The target is the DUF7716 domain-containing protein from Cystobacterineae.

Target sequence: MDKLLSLGEVLVHINECHWEDFLYAEGRPPWTVETRCVVIERDPYSDELPEAAKALSLVPVLQVSDVKSVVRNAKQQRPDVSTEDLVRALTFYFQKDAYIDFGLES

Starting minibinder sequence: RPRRYRYYRNYPVTFTNRRGNRILVSVRVYVDDGEPVYTIARNPNDRVTIEYLADGRVRITDADGTTVEVRVRFRR

Structure prediction before any mutation:
């Protein structure tokens, strides 16, 4: 059984995750740094959720390649971006299908 | 049809427009009933258009006319 991780830890270490894997999280957006989640392989030929995600009642968030692009965009805007702002960027991207613009709040 | 649970591939595309602004577009492709389906994500302030061409090519045009093409094939 894959261990639940905090979303903040996943985002900080997203470069270590395989791009083809999927992020699954507890609860609906908006998420927090403490949101529990897993990054696991998904069968590209099946619409079924992975057994681990079903067993833990997790919801699908994004493929890791998408999560990587969110983190890259956030760091390009703010090289010292906080983990809380990474989670905010992820939530925005998930809800809006758009990259957040931190400049609108600076 | 909830797109969020489908396996898909993401192709981030970055280019610089005539003003020197960096444009980022995320092009996603998945298969629905045997056919490729495309969706995009972009910065809301960027006015880009997407044109889906044959053979998995996607053309992205900024409001200033700057254009790039990318191949976004969904492969096994």
């Amino acid at each position: 059984m894959d261990k639940l991780l905090s979303l903040g830890e996943v985002l900080v270490h997203i470069n270590e995750c395989h791009w083809e894997d999927f992020l699954y999280a507890e609860g609906r957006p908006p998420w927090t740094v403490e949101t529990r989640c897993v990054v696991i392989e998904r069968d590209p030929y099946s619409d079924e959720l992975p057994e681990a995600a079903k067993a833990l009642s997790l919801v699908p968030v994004l493929q890791v390649s998408d999560v990587k692009s969110v983190v890259r965009n956030a760091k390009q805007q703010r090289p010292d971006v906080s983990t809380e702002d990474l989670v905010r960027a992820l939530t925005f991207y998930f809800q809006k299908d758009a990259y957040i613009d931190f400049g609108l709040e600076s | 049809r909830p797109r969020r649970y489908r396996y898909y591939r993401n192709y981030p595309v970055t280019f610089t427009n005539r003003r020197g602004n960096r444009i980022l577009v995320s092009v996603r492709v998945y298969v629905d009933d045997g056919e490729p389906v495309y969706t995009i994500a972009r910065n809301p302030n960027d006015r880009v258009t997407i044109e889906y061409l044959a053979d998995g090519r996607v053309r992205i045009t900024d409001a200033d006319g700057t254009t790039v093409e990318v191949r976004v094939r969904f492969r096994r």

All structures and binding effects described here are computed with a model, not measured.

## Design 1: positions 9, 22 and 41

Mutating binder arginine 9 to tyrosine, arginine 22 to methionine and alanine 41 to proline lowers predicted binding. Originally, Arg9 forms a salt bridge with target Glu20, and Ala41 rests against target Tyr93 and Asp97. The variant cannot be placed reliably. Losing the bridge or putting proline in a strand could be responsible. The parent sequence, meaning the best design so far, changes only when a design improves on it.

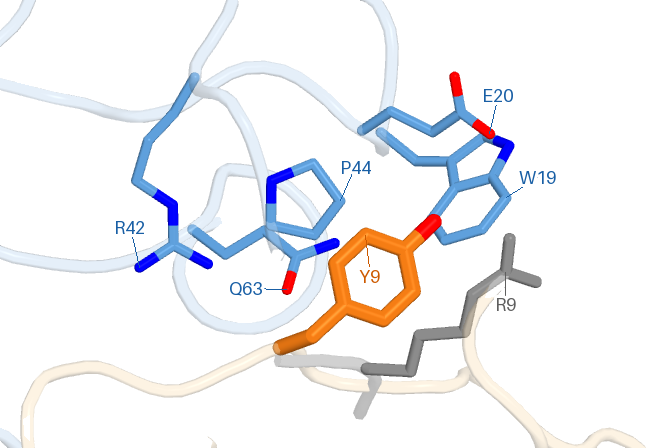
Arginine 9 to tyrosine, with the old side chain gray, the new one orange, and target residues including Trp19 and Glu20 blue. Here and below, any dashes link polar atoms that lie close in one sampled model; the text counts only contacts that most of the models share.

## Design 2: position 43

According to the model, asparagine 43 to isoleucine probably lowers affinity. This loop asparagine only grazes target Tyr99, Ile100 and Asp101, and the variant's pose is uncertain, so the contacts leave the loss unexplained.

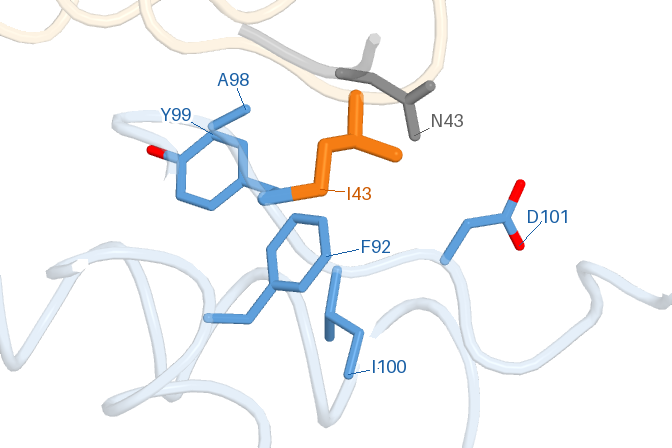
Asparagine 43 to isoleucine, near target Tyr99, Ile100 and Asp101.

## Design 3: position 5

After tyrosine 5 to phenylalanine, the binder is expected to bind more loosely. Tyr5 hydrogen-bonds to target Arg42 through its backbone, which phenylalanine could also do. No dependable pose emerges to show why the hydroxyl matters.

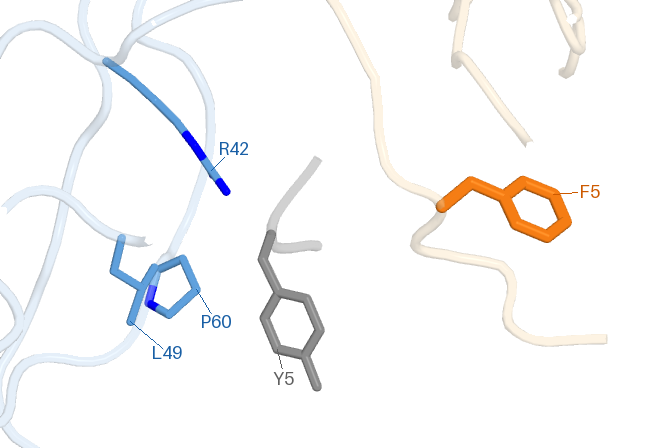
Tyrosine 5 to phenylalanine, overlaid on the parent pose near target Arg42, Leu49 and Pro60.

## Design 4: position 41

If alanine 41 is mutated to arginine, predicted binding improves greatly. This third-strand position still lies against target Tyr93 and Asp97, but now also forms a salt bridge with the aspartate. Nearby, binder Ser26 switches its hydrogen bond from target Tyr93 to Ser69, and binder Arg28 lets go of that tyrosine. Arginine probably suits the site because its long stem preserves packing while its tip pairs with the carboxylate. This design becomes the parent sequence.

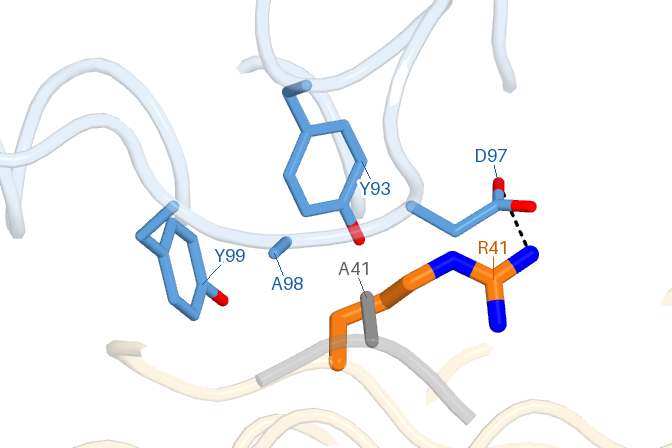
Alanine 41 to arginine, beside target Tyr93 and Asp97.

## Design 5: position 41

Changing arginine 41 to glutamine reduces computed binding. Glutamine contacts target Tyr93 and Tyr99 and offers Asp97 a hydrogen bond in place of the salt bridge. The binder also shifts, and its Tyr8 leaves target Phe22. A neutral donor appears to be an incomplete substitute for the positive charge.

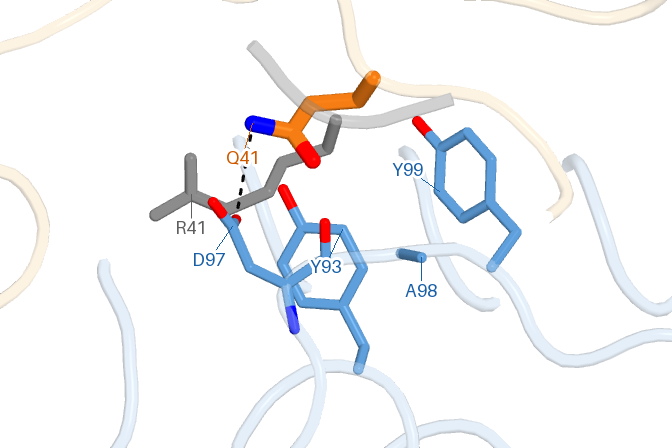
Arginine 41 to glutamine, beside target Tyr93, Asp97 and Tyr99.

## Design 6: positions 10, 14 and 45

In the model, asparagine 10 to arginine, threonine 14 to tryptophan and asparagine 45 to lysine together cut affinity sharply. In the parent sequence, Asn10 hydrogen-bonds to target Gln63 and Asp66, Thr14 brushes target Arg72, and Asn45 bonds to target Asp101. The variant has no clear placement. Crowding at position 10 is a plausible cause, though not an isolated one.

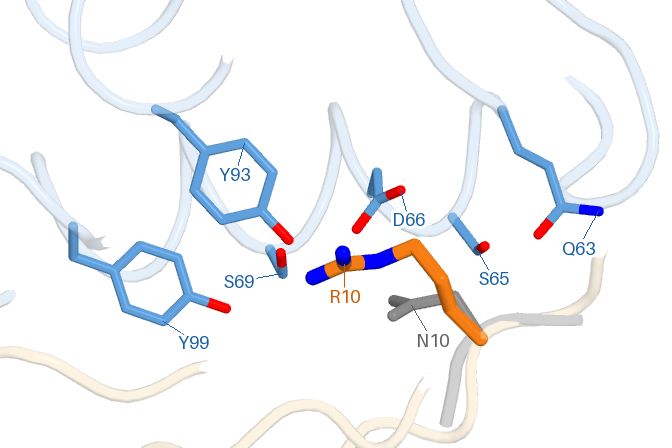
Asparagine 10 to arginine, overlaid on the parent pose near target Gln63, Ser65 and Asp66.

## Design 7: positions 7, 24 and 41

After tyrosine 7 to arginine, leucine 24 to tyrosine and arginine 41 to serine, the binder is predicted to hold far more loosely. Tyr7 had rested on target Phe22, Arg42 and Pro44, and Leu24 on target Asn73 and Tyr99. The new contacts are unresolved. Serine cannot keep the salt bridge to target Asp97, which may account for part of the loss.

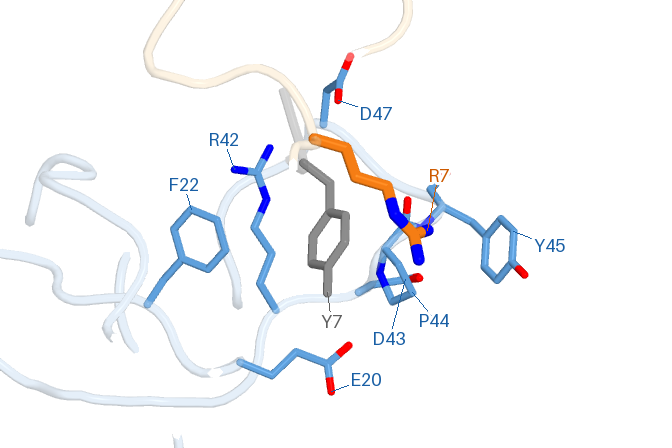
Tyrosine 7 to arginine, overlaid on the parent pose near target Glu20, Phe22 and Pro44.

## Design 8: positions 14, 26 and 43

If threonine 14 to glutamine, serine 26 to methionine and asparagine 43 to isoleucine are combined, modelled binding is badly compromised. The mutations remove the groups through which Ser26 hydrogen-bonds to target Ser69 and Tyr99, and Asn43 to target Asn73. Hydrophobic replacements may suit these polar partners poorly, but there is no trustworthy pose to confirm it.

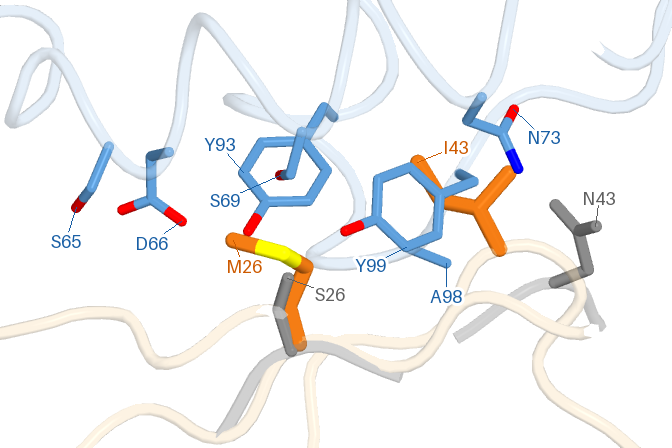
Serine 26 to methionine and asparagine 43 to isoleucine, overlaid on the parent pose near target Ser69, Asn73 and Tyr99.

## Design 9: positions 9, 45 and 75

Mutating arginine 9 to glutamine, asparagine 45 to alanine and arginine 75 to phenylalanine raises predicted binding. Arg75 had no lasting partner, whereas Phe75 settles against target Pro44 and Tyr45. Binder Pro12 also gains contact with target Ser65. In exchange, position 9 gives up target Trp19 and position 45 its hydrogen bond to target Asp101. Aromatic packing on the target loop may outweigh these losses, although no single mutation can be credited. All three enter the parent sequence.

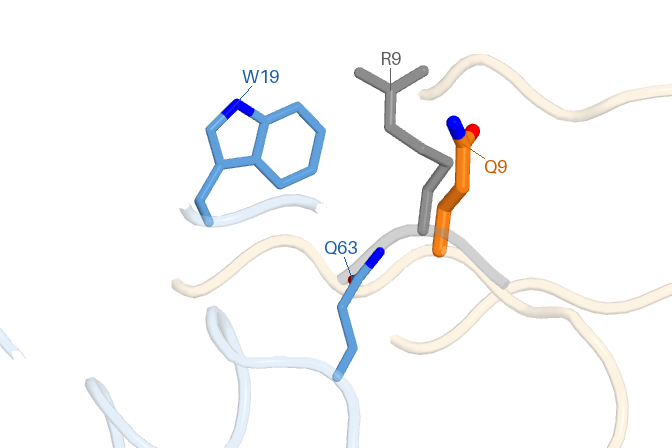
Arginine 9 to glutamine, near target Trp19 and Gln63.

## Design 10: positions 5, 24 and 26

The model suggests that tyrosine 5 to histidine, leucine 24 to tyrosine and serine 26 to alanine greatly lower affinity. Position 5 leaves target Pro60, Tyr24 reaches target Gln77 and Asp101, and Ala26 lacks the hydroxyl that bonded to target Ser69 and Tyr99. The binder moves, breaking backbone hydrogen bonds from its Asn10 to target Gln63 and its Arg42 to target Tyr99. The cost probably reflects this wider disruption.

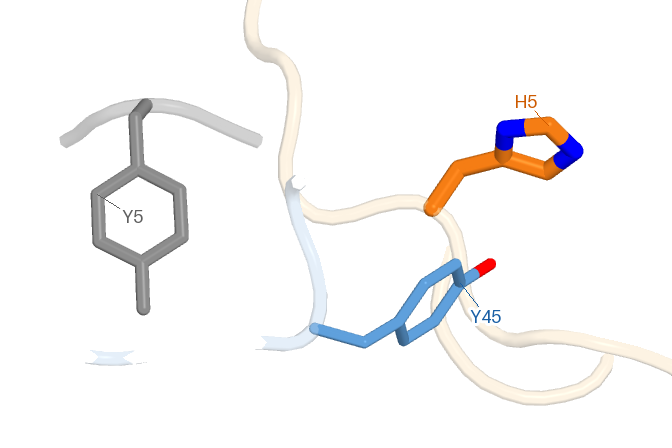
Tyrosine 5 to histidine near target Tyr45, with the old binder overlaid on the new pose.

## Design 11: position 24

After leucine 24 to tyrosine alone, the binder is expected to bind less tightly. From the second strand, tyrosine keeps target Asn73 and Tyr99 and adds Arg72 and Gln76, but loses Ser69. Binder Pro12 also parts from target Ser65 and Ser69. The larger ring seems to gain its contacts at the expense of the neighbouring fit.

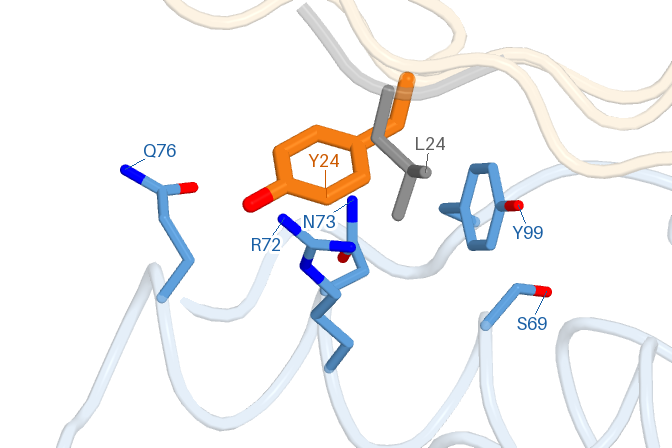
Leucine 24 to tyrosine, among target Ser69, Arg72, Asn73, Gln76 and Tyr99.

## Design 12: position 10

If asparagine 10 is changed to threonine, predicted binding suffers severely. Threonine retains the hydrogen bonds to target Gln63, Ser65 and Asp66, so its own contacts do not explain the drop. Elsewhere, binder Pro12 loses target Ser65 and binder Leu24 loses target Ser69, perhaps because the branched side chain alters how the first strand sits.

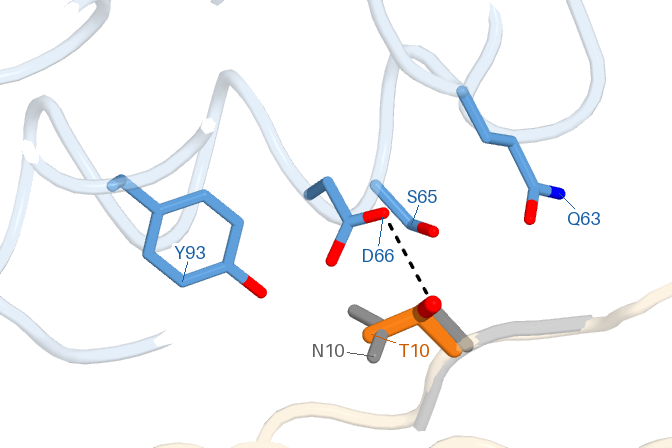
Asparagine 10 to threonine, beside target Gln63, Ser65 and Asp66.

## Design 13: position 12

Mutating proline 12 to aspartate sends computed binding steeply down. Proline nestles against Ser65 and Ser69 on a target helix, and the variant finds no convincing pose. A carboxylate here would probably have to shed water without gaining a suitable partner.

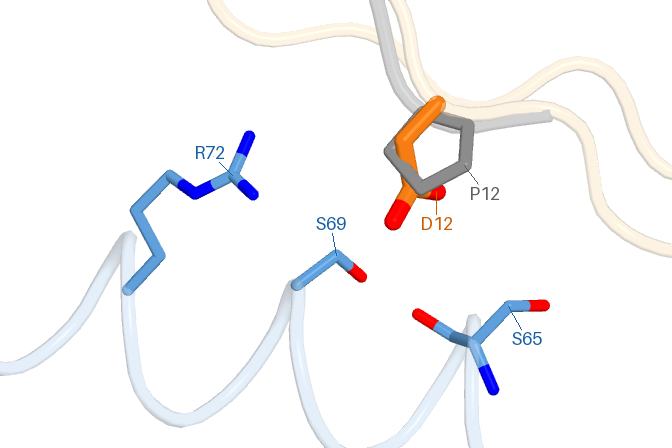
Proline 12 to aspartate, overlaid on the parent pose near target Ser65, Ser69 and Arg72.

## Design 14: position 4

By the model's estimate, arginine 4 to tyrosine lowers affinity. Arg4 has no persistent contact in the parent sequence, while tyrosine leans on target Phe94, so the contacts do not account for the decline. Removing a positive charge near target Asp97 may contribute.

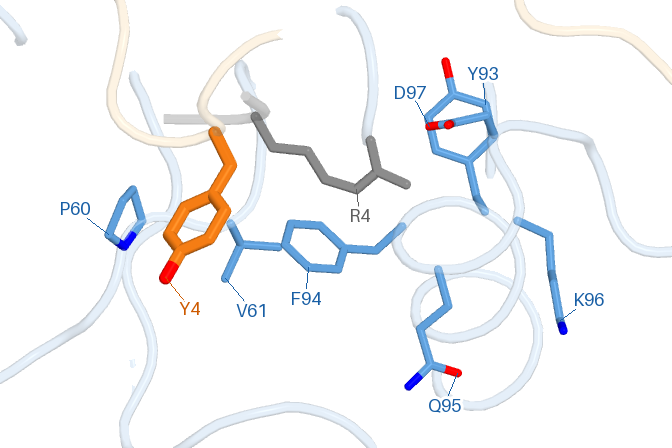
Arginine 4 to tyrosine, near target Phe94 and Asp97.

## Design 15: position 8

After tyrosine 8 to aspartate, the binder is predicted to bind much more weakly. Tyr8 lies against target Phe22, Gln63 and Asp66, and hydrogen-bonds to Asp66 and the Gln63 backbone. The variant's position is uncertain, but aspartate presumably forfeits the ring's packing and brings a like charge toward target Asp66.

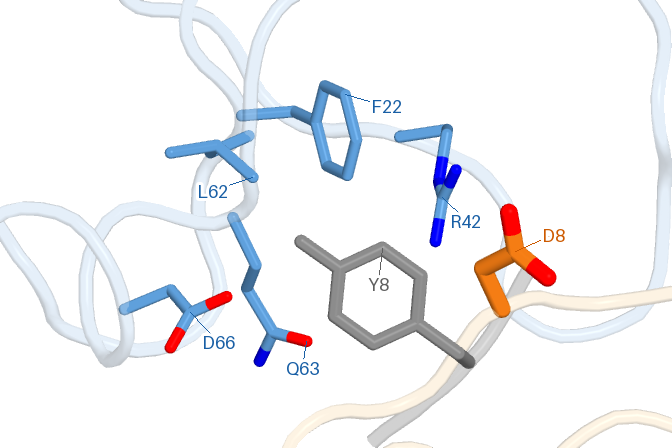
Tyrosine 8 to aspartate, overlaid on the parent pose near target Phe22, Gln63 and Asp66.

## Design 16: position 7

If tyrosine 7 to arginine is introduced alone, modelled binding improves. This loop residue leaves target Phe22 and Arg42 and extends along Pro44, Tyr45, Ser46 and Asp47, forming a salt bridge with the aspartate. Length and charge both appear to suit this acidic loop. The result suggests that the loss in design 7 came from the accompanying mutations, although the parent sequence differed. Arg7 is kept.

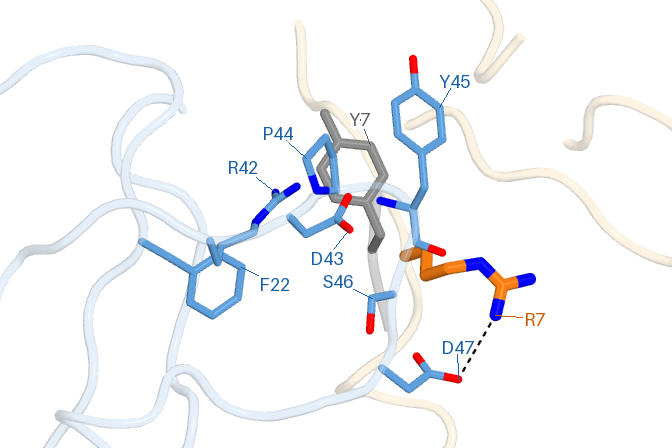
Tyrosine 7 to arginine, beside target Pro44, Tyr45, Ser46 and Asp47.

## What the predictions favor

Design 16 is the best overall, with predicted binding far above that of the start. It carries tyrosine 7 to arginine, arginine 9 to glutamine, alanine 41 to arginine, asparagine 45 to alanine and arginine 75 to phenylalanine.

Final sequence: RPRRYRRYQNYPVTFTNRRGNRILVSVRVYVDDGEPVYTIRRNPADRVTIEYLADGRVRITDADGTTVEVRVRFFR

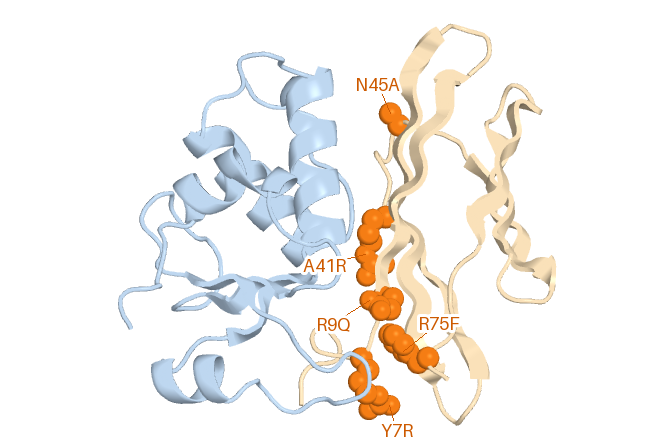
The final complex, with the target pale blue, the binder pale orange and the side chains that differ from the start as orange spheres.

The predictions favor long, positive side chains facing the target's carboxylates. Single mutations support binder Arg41 against target Asp97 and binder Arg7 against target Asp47. In the final model, binder Arg4, Arg28 and Arg73 also pair with target Asp97, Asp66 and Glu20, respectively.

Around the target helix bearing Ser65, Asp66 and Ser69, close fit appears to matter most. The favored binder keeps aromatic Tyr8, the amide of Asn10, compact Pro12 and aliphatic Leu24, along with Tyr5 near target Pro60. A small hydroxyl at binder position 26 and an aromatic ring at 75 also look useful, though both were tested only in combinations.

The changes to avoid in the binder are aspartate at 8 or 12, threonine at 10, a bulky ring at 24, isoleucine at 43, removal of the hydroxyl at 5, and loss of arginine at 4 or 41. A new contact alone is no assurance of better predicted binding, especially when it disturbs the packing around it.